# A nanobody against a lysozyme inhibitor domain

A binder at this site faces a mixed surface. Strands offer greasy isoleucine, methionine and leucine side chains among basic and polar ones, while neighbouring loops present both positive and negative charge. The chemical problem is to cover the nonpolar patches while satisfying the polar groups around them.

The target is a C-type lysozyme inhibitor domain-containing protein from a Betaproteobacteria bacterium. All structures and outcomes here are computed, and none comes from an assay.

Target sequence: MRHFAGFIATLTVSTGLANTNALQRTEAVQSGLYRCHQAAQVMVKSIAPDQSSIVIQFKGKDYLLFAIDTDTGALRYQDPRSGITWIKIPLKSMLLDSRLGRQLANDCRL

Starting nanobody: DVQLVESGGGLVQPGGSLRLSCAASGRTVSSYTMGWFRQAPGKAREFVVAINSRGSTKDAVSLEGRFTISRDNAKNTVYLQINSLRPEDTAVYYCASGDEYGGYVPEEEELYDYWGQGTLVTVSS

Folding the sequences together gives this model.
Amino acid sequence: MRHFAGFIATLTVSTGLANTNALQRTEAVQSGLYRCHQAAQVMVKSIAPDQSSIVIQFKGKDYLLFAIDTDTGALRYQDPRSGITWIKIPLKSMLLDSRLGRQLANDCRL
Amino acid sequence: DVQLVESGGGLVQPGGSLRLSCAASGRTVSSYTMGWFRQAPGKAREFVVAINSRGSTKDAVSLEGRFTISRDNAKNTVYLQINSLRPEDTAVYYCASGDEYGGYVPEEEELYDYWGQGTLVTVSS
Repeated sequence: MRHFAGFIATLTVSTGLANTNALQRTEAVQSGLYRCHQAAQVMVKSIAPDQSSIVIQFKGKDYLLFAIDTDTGALRYQDPRSGITWIKIPLKSMLLDSRLGRQLANDCRL
Repeated sequence: DVQLVESGGGLVQPGGSLRLSCAASGRTVSSYTMGWFRQAPGKAREFVVAINSRGSTKDAVSLEGRFTISRDNAKNTVYLQINSLRPEDTAVYYCASGDEYGGYVPEEEELYDYWGQGTLVTVSS
């Protein structure tokens, strides 16, 4: 019964054609409210189906962040205009202002 | 094809100084983040100091002032100067290289993609 309706029984490969399963997404960015050190908060509001972008909210403003390939295990999403950058590593996430060289929110967890 | 080779480790007395070298190939040290980490026996690897392409540096708060990074772009080499050596500085010291994060100098080892083999520093009694 689960036919073409955007799921999954299938096949396949990481091409963005098929949905991913939960195990493949254990390293993906997860949506939700992240609580960070110093009472900072970041809301990951949405994640593109192909993982190419995310929308976050920080201090009442929304940012569309685009995936940047890394050679590490880190996931990196950046708004090239503002330099706002979301980084996910295995045990935590962080929000950077890469233009100013500052951490905006550190040690962020769901 | 990126290689980092540390050298300069050895046995030193407490209160002494030591300079470690990290010769790089496959990456230009002036164009990437370069950092030093260390691992004492039985302990987790910890951040020591790093420098980015803009020349901004970050050092571990707990090591305040005793560890200085520098680079020689002509030799494509990064140095770690260690002063006032203490027995707790005994560790394997690793050179690492990572991407640029604008003005942010990463201290998280997960943000470094290339690592050297390490060089041992032993501070004797």

Numbering is sequential along each chain, not by an antibody scheme. The nanobody engages mainly through CDR3, where Tyr101 lies against target Arg76 and Ile87, and Tyr104 against target Leu96, Gly101 and Gln103. Each change alters the nanobody, and each design is built on and compared with the best design so far.

## p.Gly103Phe

This CDR3 change gives a better predicted binder and is carried forward. Phe103 keeps glycine's backbone hydrogen bond with target Ser98 and adds packing against target Arg99, although binder Glu108 leaves target Ile89. A flat ring plausibly suits the arginine's long side chain and planar tip.

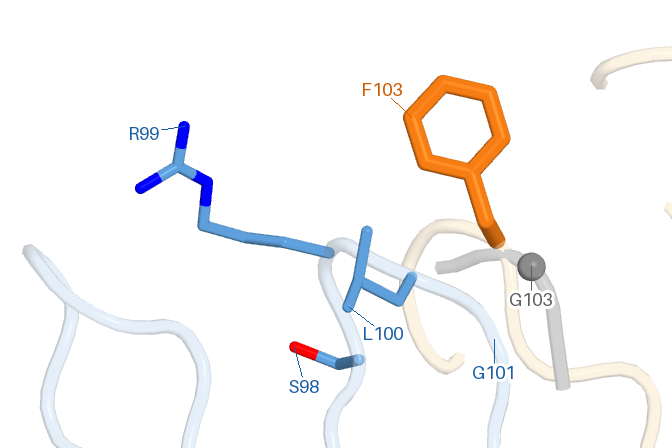
The p.Gly103Phe site near target Ser98 and Arg99, with the old side chain gray, the new one orange and target residues blue. Throughout, dashed lines are the polar contacts of just the one model drawn; a bond that most other predictions lack is treated as absent in the text.

## p.Gly102Phe

One position earlier, the same substitution yields a much poorer predicted binder. Gly102 only grazes target Ser98, and with phenylalanine no reliable pose emerges. The loop may lack room here, or need a backbone shape that glycine allows.

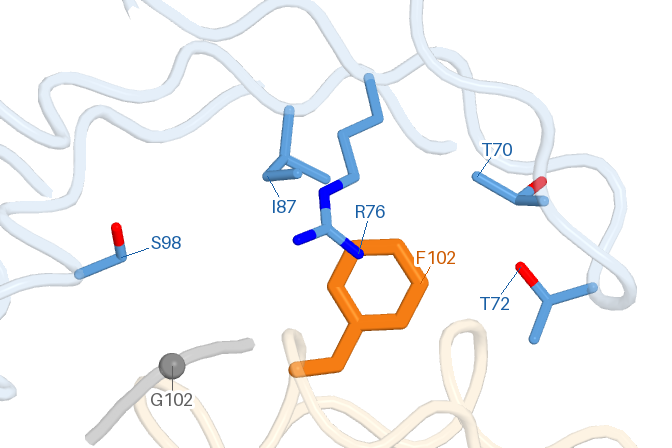
The p.Gly102Phe variant laid onto the earlier pose, near target Arg76, Ile87 and Ser98.

## p.Arg54Asp

Reversing this CDR2 charge makes a poorer predicted binder. Neither residue touches the target consistently, so the contacts offer no explanation.

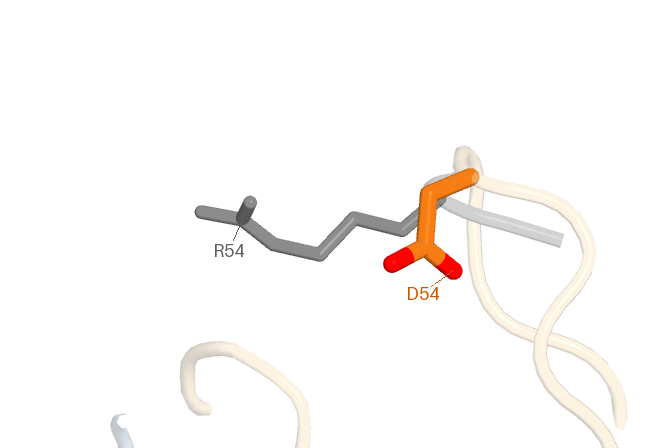
The p.Arg54Asp site, with the old binder laid onto the new pose and no target residue close enough to draw.

## p.Glu100Asp + p.Tyr101Leu

The design is a much poorer predicted binder, with no dependable pose. Beforehand, the backbone of Glu100 hydrogen-bonds to target Arg76, while Tyr101 covers Arg76 and Ile87. Losing that ring is a plausible cause, but the shorter acid may contribute.

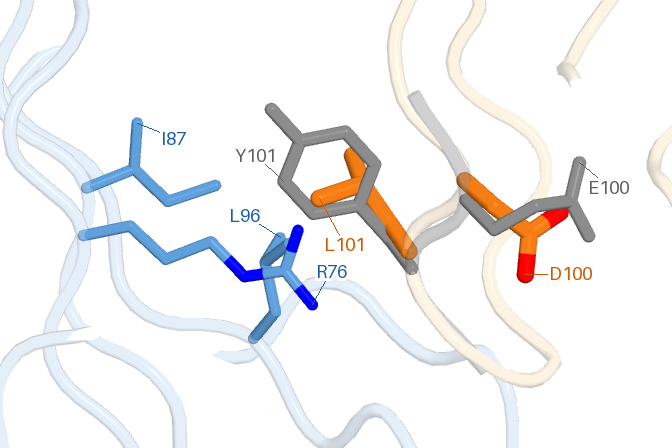
The p.Glu100Asp + p.Tyr101Leu sites with target Arg76, Ile87 and Leu96.

## p.Thr33Val + p.Asp113Lys

Together these make a better predicted binder, and both are kept. CDR1 position 33 has no lasting target contact with either residue. In CDR3, Asp113 sits against target Asp71 and Thr72, bringing like charges together; Lys113 rests on Asp71 and hydrogen-bonds to its backbone. Binder Arg27 loses a salt bridge to Asp71. Relief of repulsion may explain the gain, though neither change is tested alone.

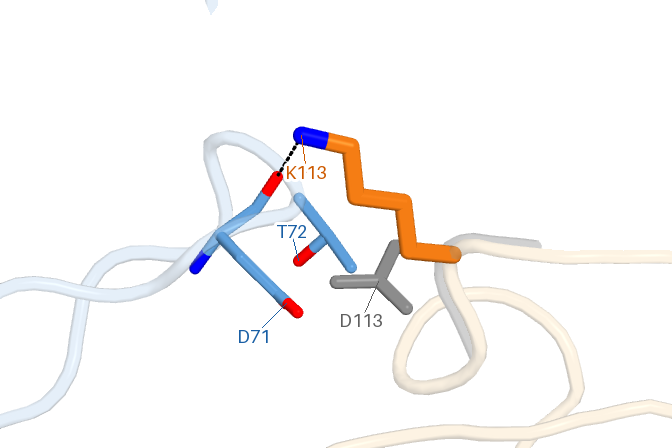
The p.Asp113Lys site with target Asp71 and Thr72.

## p.Tyr101Phe + p.Glu108Tyr

A poorer predicted binder results. Phe101 still covers target Arg76 and Ile87. Tyr108 keeps the glutamate's contact with target Met94 and hydrogen bond to Gln103, adding packing on Lys92 and a hydrogen bond to Asn106. Binder Arg27 regains its salt bridge. Despite these additions, losing the hydroxyl at 101 or the acid near Lys92 may be costly.

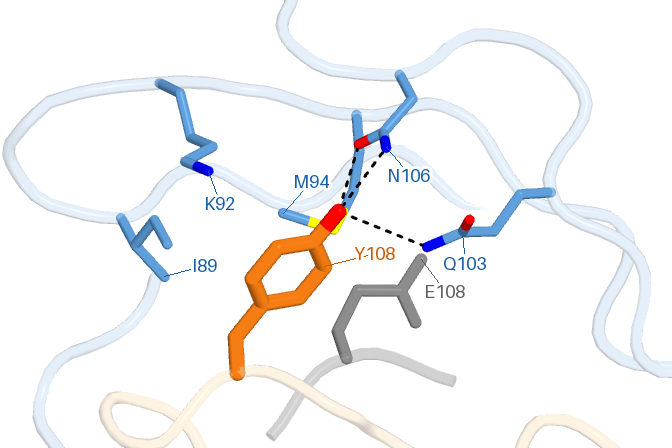
The p.Glu108Tyr site with target Lys92, Met94, Gln103 and Asn106.

## p.Leu111Ile + p.Lys113Asn

This CDR3 pair is a much poorer predicted binder. Leu111 brushes target Thr72, Ala74, Ile87, Ile89 and Met94, whereas isoleucine no longer reaches Ala74 or Ile89. Asn113 hydrogen-bonds to target Asp71 and rests on it and Thr72, but brings no positive charge. Either the altered shape or the lost charge could be responsible.

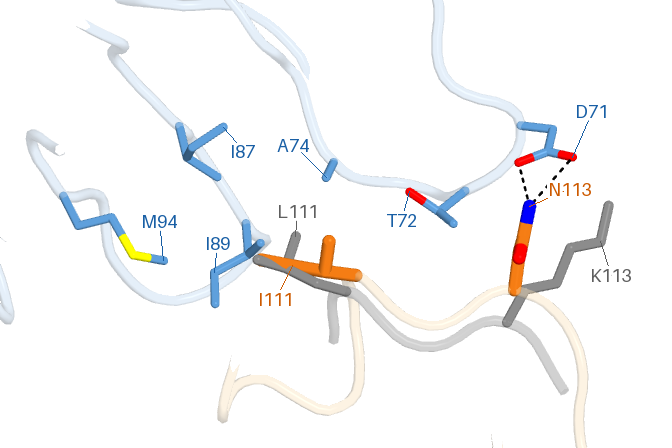
The p.Leu111Ile + p.Lys113Asn sites with target Asp71, Thr72, Ile87 and Met94.

## p.Glu100Leu + p.Glu108Asp

The result is a comparable predicted binder, and the changes are not kept. Leu100 preserves the hydrogen bond to target Arg76, as suits a bond made by backbone. Asp108 trades contacts with target Met94 and Gln103 for packing on Ile89 and a salt bridge with Lys92. The exchange looks even, though opposing effects could cancel.

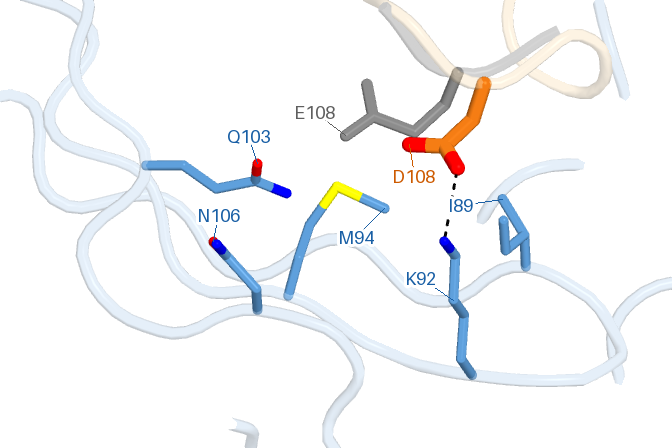
The p.Glu108Asp site with target Ile89, Lys92, Met94 and Gln103.

## p.Arg27Tyr + p.Asp99Ala

These changes produce a poorer predicted binder. Arg27 in CDR1 grazes target Asp71, and Asp99 in CDR3 holds a like charge near it; neither replacement keeps a steady contact. Binder Lys113 swaps its hydrogen bond to the Asp71 backbone for a salt bridge. Removing an apparent repulsion is not enough here, perhaps because arginine's charge goes too.

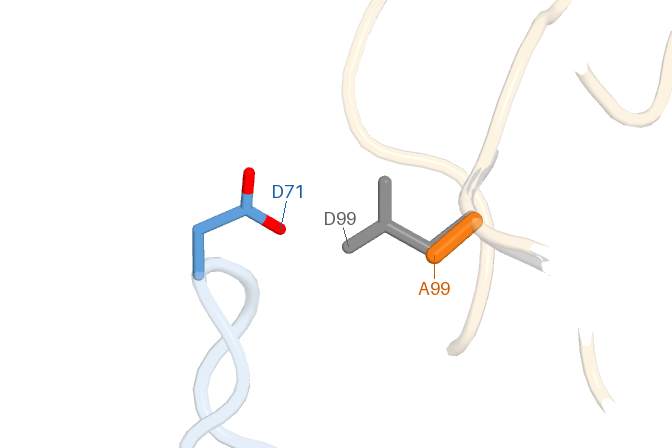
The p.Asp99Ala site with target Asp71.

## p.Phe103Ile

With isoleucine, the nanobody is a poorer predicted binder. The backbone bond to target Ser98 survives, and packing extends from Arg99 to Leu100 and Gly101, while binder Lys113 loses its backbone partner on Asp71. A flat ring appears to fit better than a branched chain, even one with wider reach.

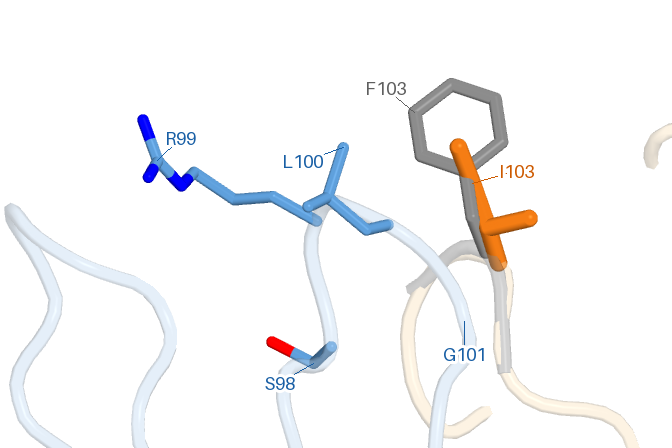
The p.Phe103Ile site with target Ser98, Arg99, Leu100 and Gly101.

## p.Glu100Trp + p.Gly102His

This design is a much poorer predicted binder. With no trustworthy pose, neither the backbone bond from 100 to target Arg76 nor the light touch of 102 on Ser98 can be placed. Replacing Gly102 again coincides with an uncertain pose, though the bulky tryptophan may also matter.

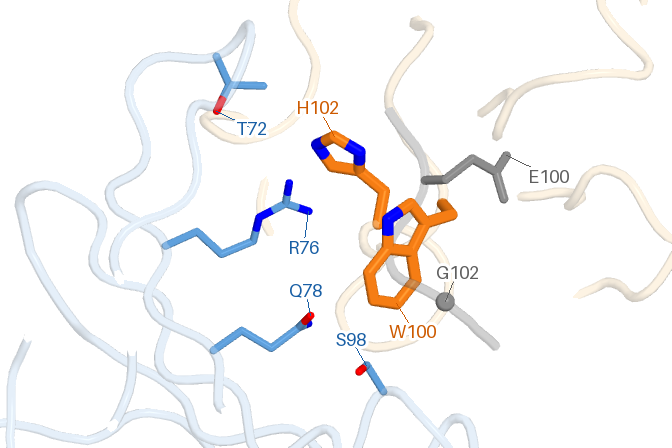
The p.Glu100Trp + p.Gly102His sites with target Arg76, Gln78 and Ser98.

## p.Arg54Asp + p.Phe103His

The combination is a better predicted binder and becomes the best design so far. Asp54 still makes no steady contact. His103, like phenylalanine, bonds through its backbone to target Ser98 and lies against Arg99. Binder Asp99 now touches target Asp71, and Lys113 loses its hydrogen bond there. Since p.Arg54Asp alone was unfavorable, the smaller, polar ring is the likelier source of the gain, but the changes may depend on each other.

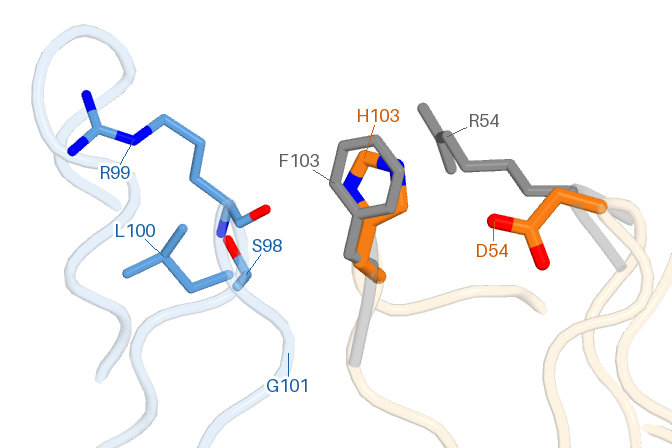
The position 103 site in p.Arg54Asp + p.Phe103His, with target Ser98 and Arg99.

## p.Asp99Glu + p.Tyr104Lys

Here the outcome is a much poorer predicted binder, lacking a credible pose. Tyr104 ordinarily covers target Leu96, Gly101 and Gln103 and hydrogen-bonds to Gln103; a flexible, charged lysine probably cannot replace that broad face. The longer acid at 99 could also crowd target Asp71.

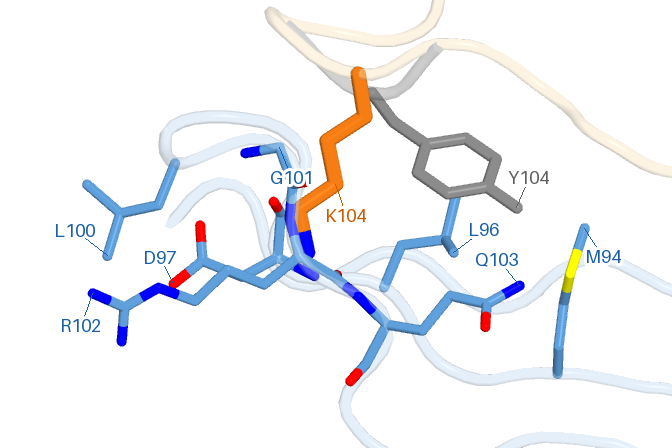
The p.Tyr104Lys variant laid onto the earlier pose, with target Leu96, Gly101 and Gln103.

## p.Tyr101Phe + p.Glu108Tyr, with His103 and Asp54 present

On this background the pair gives a much poorer predicted binder. Phe101 retains target Arg76 and Ile87. Tyr108 keeps Ile89 and Met94 but hydrogen-bonds to Asn106 in place of Gln103. Binder Asp99 comes away from target Asp71, and Tyr104 from target Gly101, suggesting a wider disturbance of the loop.

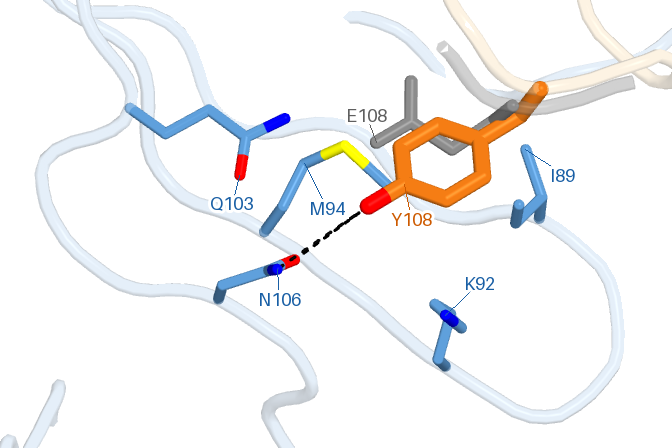
The p.Glu108Tyr site with target Ile89, Met94, Gln103 and Asn106.

## p.Tyr101Phe + p.His103Gly

This too is a much poorer predicted binder. Gly103 keeps the backbone bond to target Ser98 but leaves Arg99 uncovered, and binder Asp99 stops touching target Asp71. The missing ring fits the earlier results at 103. Phe101 packs as tyrosine does, yet every design containing it fares worse, so the hydroxyl may matter.

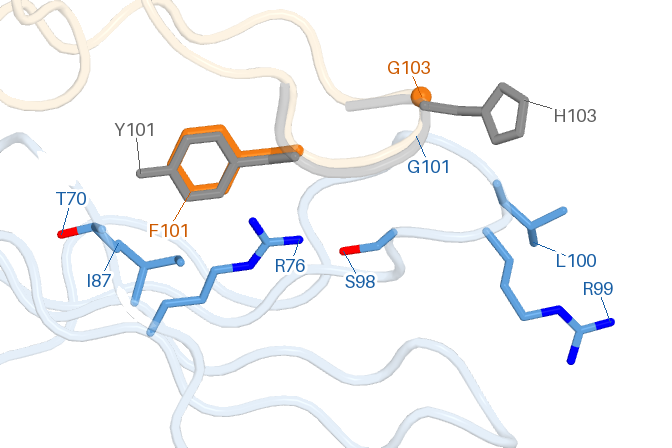
The p.Tyr101Phe + p.His103Gly sites with target Arg76, Ile87, Ser98 and Arg99.

## p.Tyr104Asn + p.Glu110Asp

Shortening both side chains makes a much poorer predicted binder. Asn104 still touches target Leu96 and Gly101 and hydrogen-bonds to Ser98 and the Gly101 backbone, but loses Gln103. Asp110 preserves the glutamate's backbone bond to target Thr72 and packing on Ile89. Binder Glu108 trades its Gln103 bond for a salt bridge with target Lys92, and Asp99 leaves target Asp71. The new polar contacts probably cannot compensate for the lost ring, although Asp110 may share the cost.

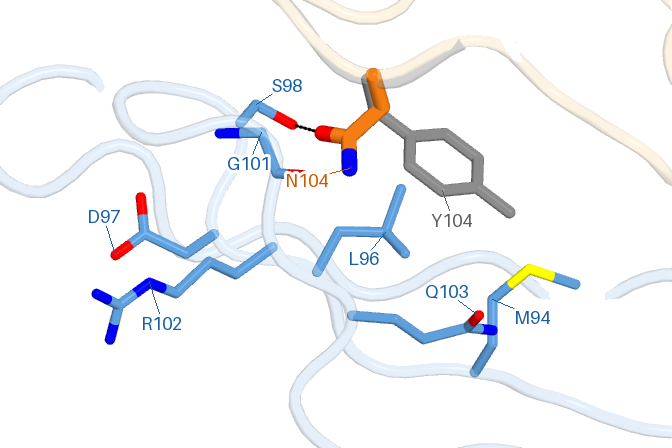
The p.Tyr104Asn site with target Leu96, Ser98, Gly101 and Gln103.

## The resulting nanobody

The best design overall carries p.Thr33Val + p.Arg54Asp + p.Gly103His + p.Asp113Lys. It is a much better predicted binder than the start, with a confidently modelled interface.

Final sequence: DVQLVESGGGLVQPGGSLRLSCAASGRTVSSYVMGWFRQAPGKAREFVVAINSDGSTKDAVSLEGRFTISRDNAKNTVYLQINSLRPEDTAVYYCASGDEYGHYVPEEEELYKYWGQGTLVTVSS

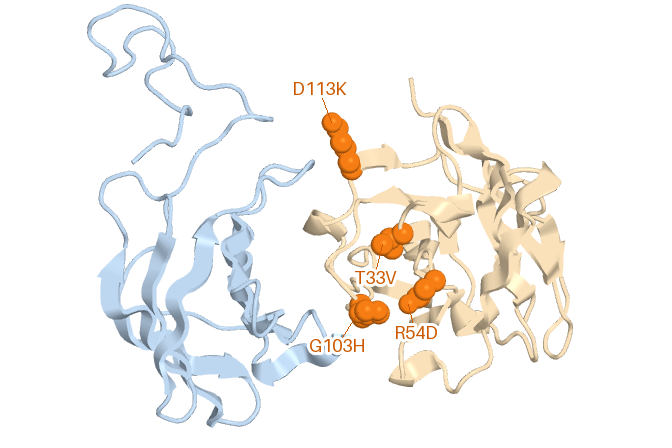
The final complex, with the target pale blue, the binder pale orange and side chains that differ from the start as orange spheres.

## What this target wants

The predictions favor an interface carried by CDR3 rings: tyrosine at 101 against target Arg76 and Ile87, histidine or phenylalanine at 103 against Arg99, and tyrosine at 104 over Leu96 and Gln103, with glycine at 102. Backbone hydrogen bonds from binder 100, 103 and 110 hold the loop to target Arg76, Ser98 and Thr72.

They also favor an acid at 108 near target Lys92 and Gln103, Glu110 and Leu111 by the nonpolar strands, and lysine at 113 facing target Asp71, though this evidence comes from paired changes. They disfavor bulk at 102, loss of the rings, and tyrosine at 108 combined with phenylalanine at 101. Extra contacts alone do not ensure a better predicted binder.